# Nanobody mutations against the repressor PuuR

The target is the DNA-binding transcriptional repressor PuuR from Eubacteriales.

Target sequence: MIGKTLRDLRRKKGLSLRRLARETDLSHGFICDIEHGRCKPSIATLIVLANYFEVKPEFFLNTTVVNSDHKPELTGTDGQ

Starting nanobody (both chains numbered sequentially): QVQLQESGGGLVQPGGSLRLSCAASGRTISEYVISWFRQAPGKEREFVAVALWSRGLIFYADSVQGRFTVSRDDAKNTVYLQMNSLKPEDTAVYYCAIDISDPNRGSSIYWGQGTQVTVSA

Predicted structure:
């Protein structure tokens, strides 16, 4: 999901992977990996991209972070 | 190894204020992004606020913009969420989350146990 969204935003602005990487101070290979679903972007990366594309960060964060891997530690130990 | 402990929740009247704290151990918060999410009963967890201090980027969900403020105290290794002009719609369990980046595995998000905020007339 985030990979397709990132690719769509990048292509809508006519940006190459290399140019996007340069303008966001991210690695070209890292952006490529995100677009292809090979890695999960950090919160920091998501807000850098949201700021660059001038989109609401909550869109990225709700769709990517809420559906992410790590569940709260809500076992019988009260998350300690 | 990283642990987050939220505190500061409680019962407050509409229009009131609360300050939530997220105390971290095991990691120094100045090196990581710590963000706030909330989950109301029967709803999905949603983004509230985040600060990437190194880039001077601070964002809030539209529903809290202008009412909530994120800050930190590096000496206490703690992030705060100041909540003003509270509304019944703000009732939720509030979670802080830390994003631990691993070059080999990508991002992993760790959540605190949450603190209940109830805004009720």

All structures and binding outcomes here are computed predictions, with no affinity measurements behind them.

## 1. Positions 50 and 59

In the nanobody's CDR2, V50 touches target I47, and F59 lies against target I47, N51 and P57. What does V50→M/F59→L do?

Predicted affinity falls. The variant cannot be placed reliably on the target, so its contacts are unknown. A longer side chain at 50 or the loss of the ring at 59 may spoil the fit around target I47.

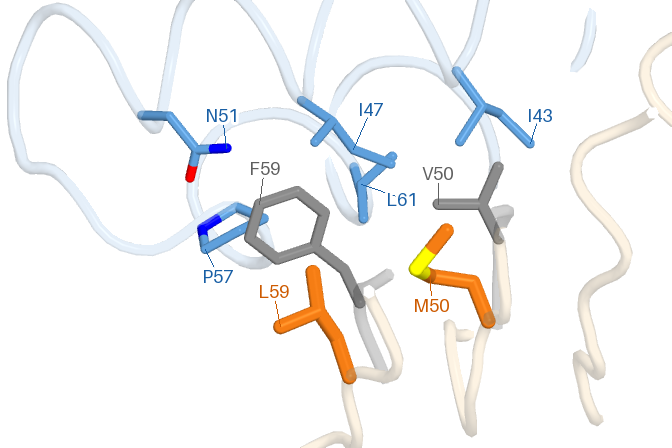
V50→M/F59→L near target I47, N51 and P57, with old side chains gray, new ones orange and target residues blue. Throughout, dashed lines are the polar contacts of just the one model drawn; only those that persist from model to model count as bonds in the text.

## 2. Positions 99 and 110

In CDR3, D99 rests against target S42 and I43 and hydrogen-bonds to the I43 backbone, while Y110 has no stable contact. How does D99→Q/Y110→D fare?

The pair is expected to hurt, and no dependable complex emerges. Aspartate is well suited to accepting a backbone hydrogen bond near the start of a helix, and the longer, neutral glutamine may do this poorly. Y110→D could also contribute.

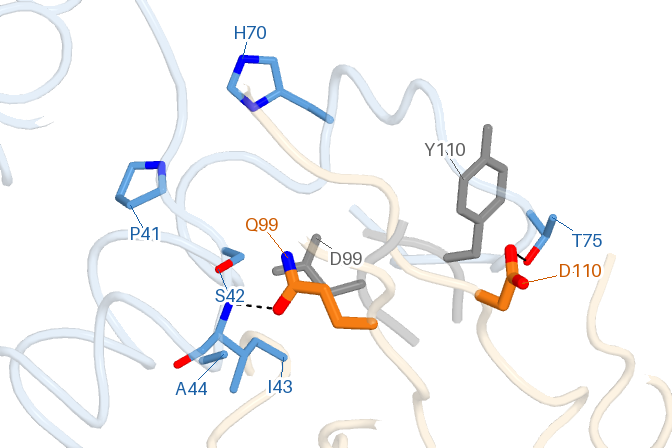
D99→Q/Y110→D, with target S42, I43 and A44.

## 3. Positions 108 and 109

CDR3's S108 makes no lasting contact, and I109 touches target I43 and V65. Does S108→D/I109→L matter?

Predicted affinity is about the same, so the baseline stands. D108 stays unengaged, L109 keeps only target I43, and the binder's S107 gains a contact with target K40. The small loss and gain may cancel.

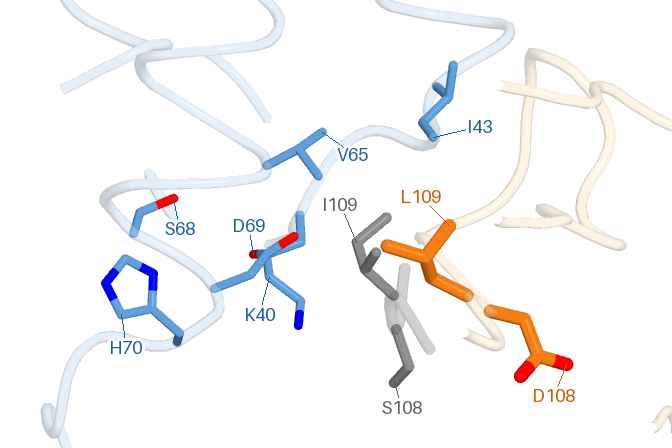
S108→D/I109→L, with target K40, I43 and V65.

## 4. Positions 33 and 109

V33 in CDR1 sits on target I43 and A44, and the binder's I109 also meets I43, along with V65. What follows from V33→E/I109→M?

Predicted affinity is far lower, with no trustworthy binding arrangement. Pressing a charged glutamate against nonpolar residues is a likely cause, although the methionine is not tested alone.

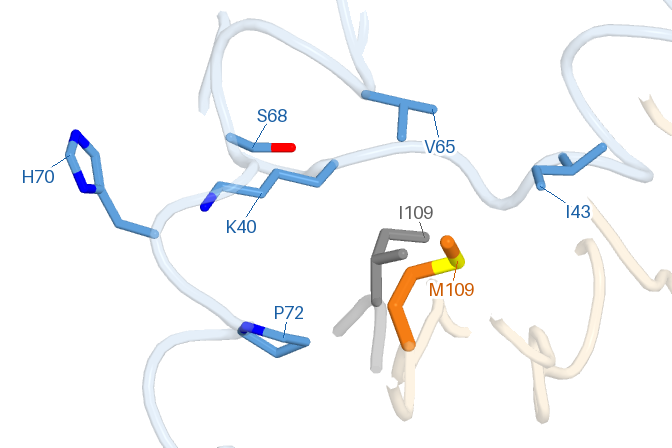
I109→M, with target I43 and V65.

## 5. Positions 50 and 109

The binder's V50 contacts target I47, and its I109 contacts target I43 and V65. What happens with V50→I/I109→F?

Predicted affinity falls, and the complex is too uncertain to interpret. Both mutations stay hydrophobic but add bulk, so crowding at either site is plausible.

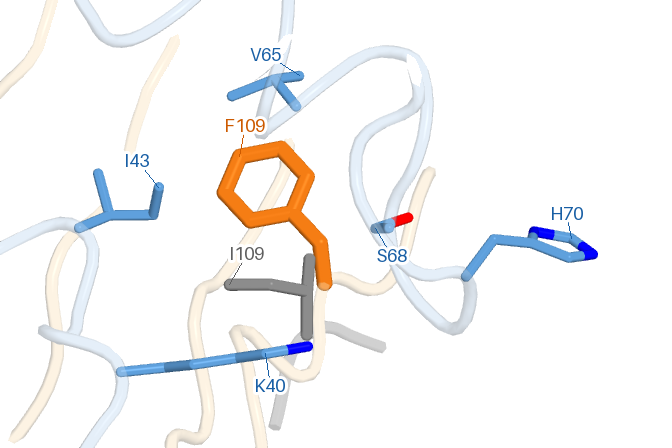
I109→F, with target I43 and V65.

## 6. Positions 104 and 108

Neither N104 nor S108 in CDR3 holds a consistent target contact. What is the effect of N104→G/S108→N?

Predicted affinity hardly moves, and the baseline is retained. Both positions remain unengaged. The binder's R55 loses its hydrogen bond to the target T24 backbone, apparently at little cost.

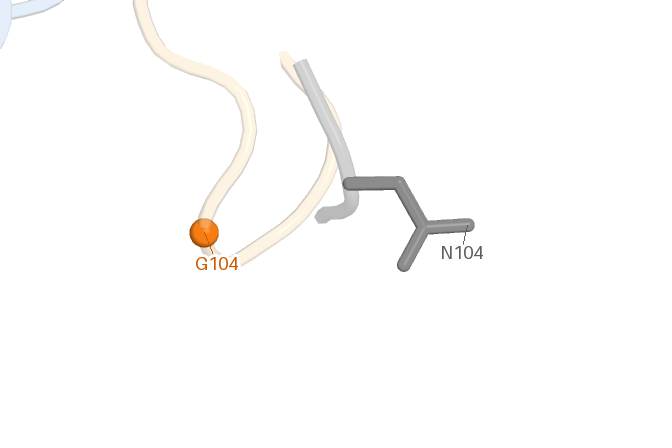
N104→G, with the old binder overlaid on the new pose and no target residue near enough to draw.

## 7. Positions 100 and 101

CDR3's I100 has no regular target contact, and S101 only grazes target S42. How does I100→T/S101→G compare?

Predicted affinity is essentially unchanged, so neither mutation is kept. T100 and G101 engage no more than their predecessors. The binder's D102 gains a backbone hydrogen bond to target S42, perhaps offsetting the loss of R55's bond to target T24 and F59's contact with target N51.

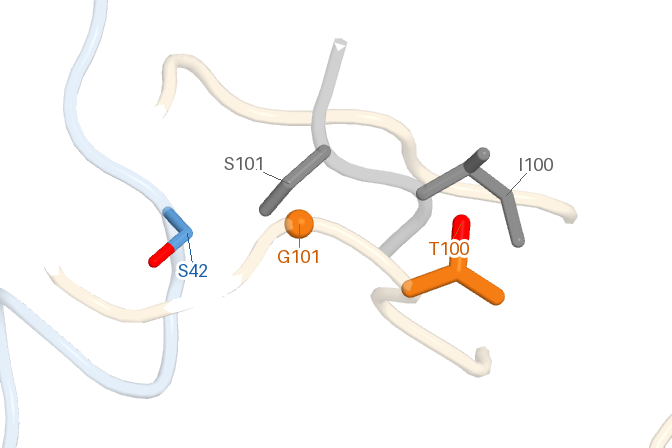
I100→T/S101→G, with target S42.

## 8. Positions 52 and 106

L52 in CDR2 lies against target A44 and I47, while G106 in CDR3 brushes target K40. What does L52→W/G106→P bring?

Predicted affinity rises sharply, and this variant becomes the baseline. W52 adds target V48 to the leucine's contacts, P106 meets target F30 and C39, and the binder's P103 now reaches target L26, A44 and V48. A few contacts go, including the binder's I109 with target I43.

Tryptophan probably covers more of the nonpolar helix face, while proline may stiffen CDR3 in a useful shape. Their shares cannot be separated.

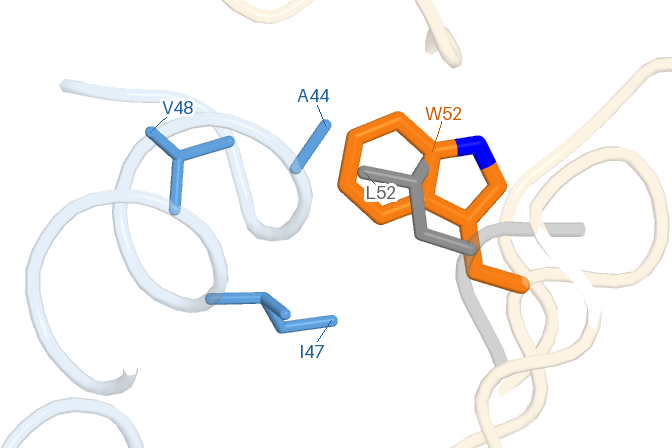
L52→W, with target A44, I47 and V48.

## 9. Positions 99 and 104

The binder's D99 still bonds to the target I43 backbone. Its N104 now touches target L26 and hydrogen-bonds to the backbones of D25 and S27. What about D99→Y/N104→D?

The pair is expected to hurt badly, and the model finds no convincing placement. Tyrosine may be too large for the aspartate's site. D104, meanwhile, cannot donate side-chain hydrogen bonds as asparagine does, and would bring negative charge near target D25.

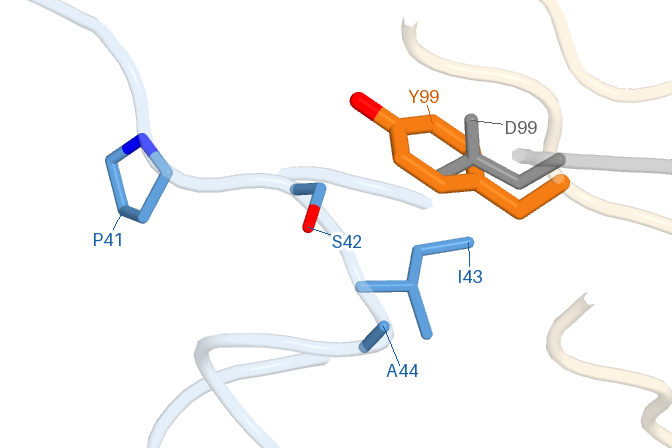
D99→Y, with target S42, I43 and A44.

## 10. Positions 102 and 106

In CDR3, D102 skims target S42 and A44, and P106 rests on target F30 and C39. Where does D102→E/P106→N lead?

Predicted affinity is much lower. E102 has no stable contact, and N106 trades the proline's packing for a hydrogen bond to the target K40 backbone. The binder's N104 picks up target S27 and F30 but loses its bond to D25, while P103 loses target L26 and its bond to T45. Removing proline may disturb the whole loop, though E102 could share the blame.

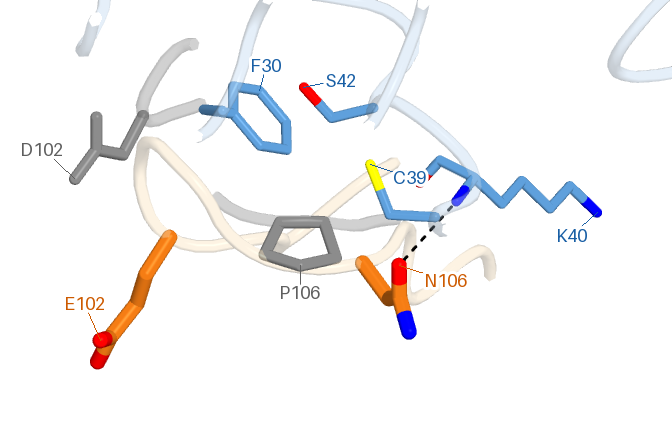
D102→E/P106→N, with target F30, C39, K40 and S42.

## 11. Positions 103 and 107

CDR3's P103 touches target L26, A44 and V48 and bonds through its backbone to T45. S107 contacts target K40 and S42, with a backbone-to-backbone bond to K40. How does P103→F/S107→M perform?

Predicted affinity is higher, making this the new baseline. The nanobody shifts, and F103 spreads across target D25, L26, A44, T45 and V48. M107 keeps the serine's interactions and adds target P41 and V65. The binder's V50 also reaches target L61, and its N104 exchanges a bond to target D25 for one to T45. Broader nonpolar coverage from either or both mutations is the likely reason.

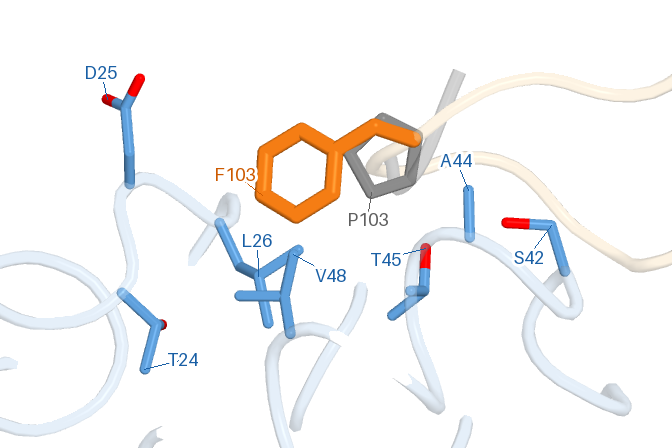
P103→F, with target D25, L26, A44, T45 and V48.

## 12. Positions 99 and 104

The binder's D99 holds target S42 and I43, while N104 touches target L26 and hydrogen-bonds with S27 and T45. What comes of D99→S/N104→Y?

Predicted affinity falls steeply, and no reliable complex is obtained. Serine may be too short to replace the aspartate's hydrogen bond, and tyrosine may not fit where the compact asparagine sits.

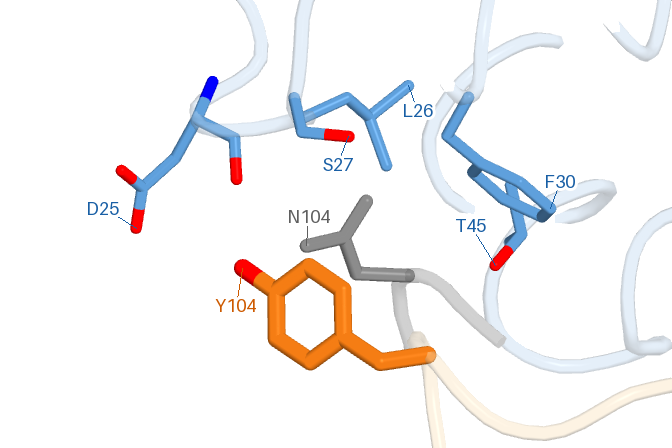
N104→Y, with the variant overlaid on the earlier design's pose near target L26, S27 and T45.

## 13. Positions 101 and 102

CDR3's S101 lightly contacts target S42, to which D102 bonds through its backbone. Does S101→G/D102→V make a difference?

The pair is expected to help, and both mutations join the baseline. Contacts do not explain the gain: those at both positions are unchanged, and the binder's D62 loses its packing against target K56. S101→G appeared in the neutral variant 7, which hints at valine's role, but the background differed.

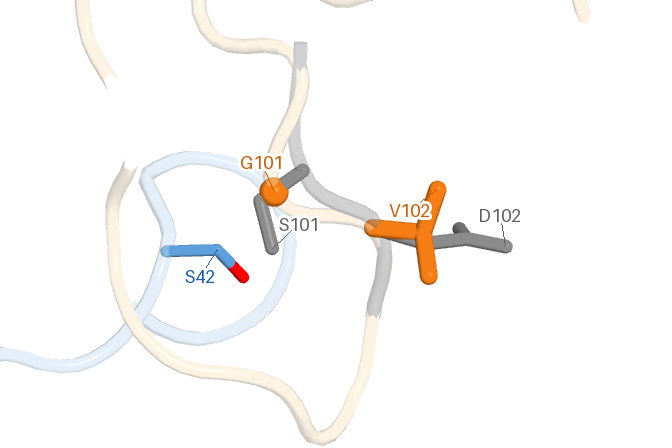
S101→G/D102→V, with target S42.

## 14. Positions 103 and 106

The binder's F103 covers target D25, L26, A44, T45 and V48, and P106 meets target F30 and C39. What does F103→H/P106→W yield?

Predicted affinity is lower. H103 forms hydrogen bonds to target T45 and the T24 and D25 backbones but loses A44, while W106 keeps the proline's partners. The new bonds may not repay the cost of burying a polar ring, or the loop may miss proline's rigidity.

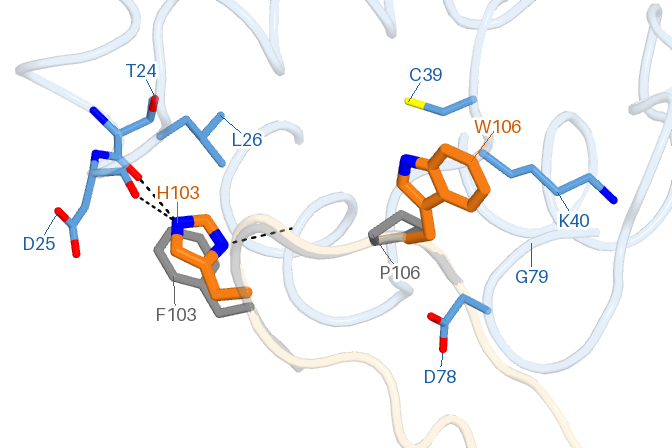
F103→H/P106→W, with target T24, D25, L26 and C39.

## 15. Positions 104 and 107

CDR3's N104 engages target L26, S27 and T45, and M107 lies along target K40, P41 and V65. How does N104→G/M107→S turn out?

The mutations are expected to hurt. Both positions keep only their backbone bonds, to target T45 and K40 respectively, and renewed contacts from the binder's D62 and I109 apparently cannot compensate. N104→G was tolerated in variant 6, but that asparagine then had no contacts to lose.

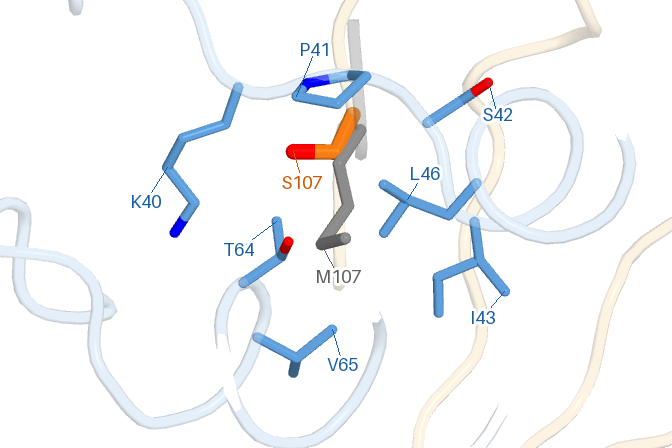
M107→S, with target K40, P41 and V65.

## 16. Positions 99 and 103

The binder's D99 touches target S42 and bonds to the I43 backbone, while F103 spans the patch from target D25 to V48. What results from D99→S/F103→V?

Predicted affinity falls a long way. S99 still touches target I43 but loses the hydrogen bond and S42, and V103 no longer reaches target D25. Despite a few gains elsewhere, the binder's R45, F59 and P106 lose target V66, I47 and F30 respectively. Every variant replacing D99 fares worse, suggesting that it is an anchor, although each carries a second mutation.

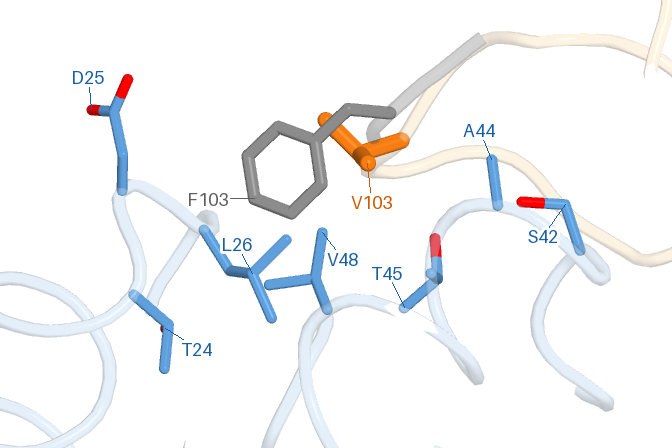
F103→V, with target D25, L26, A44, T45 and V48.

## What the predictions favor

Variant 13 is the best design overall. It carries L52→W/S101→G/D102→V/P103→F/G106→P/S107→M, has a confidently modelled interface, and its predicted affinity is far higher than the starting nanobody's.

Final sequence: QVQLQESGGGLVQPGGSLRLSCAASGRTISEYVISWFRQAPGKEREFVAVAWWSRGLIFYADSVQGRFTVSRDDAKNTVYLQMNSLKPEDTAVYYCAIDIGVFNRPMSIYWGQGTQVTVSA

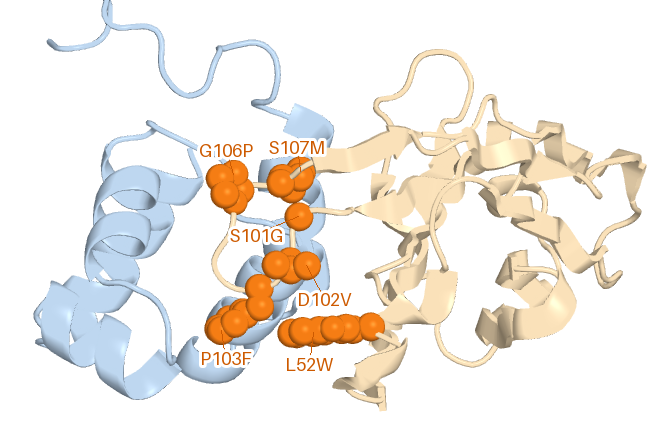
The final complex, with the target pale blue, the binder pale orange and side chains that differ from the start as orange spheres.

The predictions favor nonpolar cover over the target helix bearing I43, A44, I47 and V48: valines at binder positions 33 and 50, and aromatic rings at 52, 59 and 103. In CDR3, they favor proline at 106 against target F30 and C39, and a long hydrophobic side chain at 107 reaching target P41 and V65. Framework F37, R45, F47 and W111, never varied, cover the target from E58 to V66, and framework D62 forms a salt bridge with target K56.

The favored polar side chains are compact and meet the target's backbone, with D99 bonding to target I43 and N104 to target S27. Glycine at 101 and valine at 102 are favored together, for unclear reasons.

Since mutations come in pairs, the cautions are inferences. The predictions argue against replacing D99, putting charge at 33, enlarging V50, removing the proline at 106, or making 103 and 107 smaller or more polar.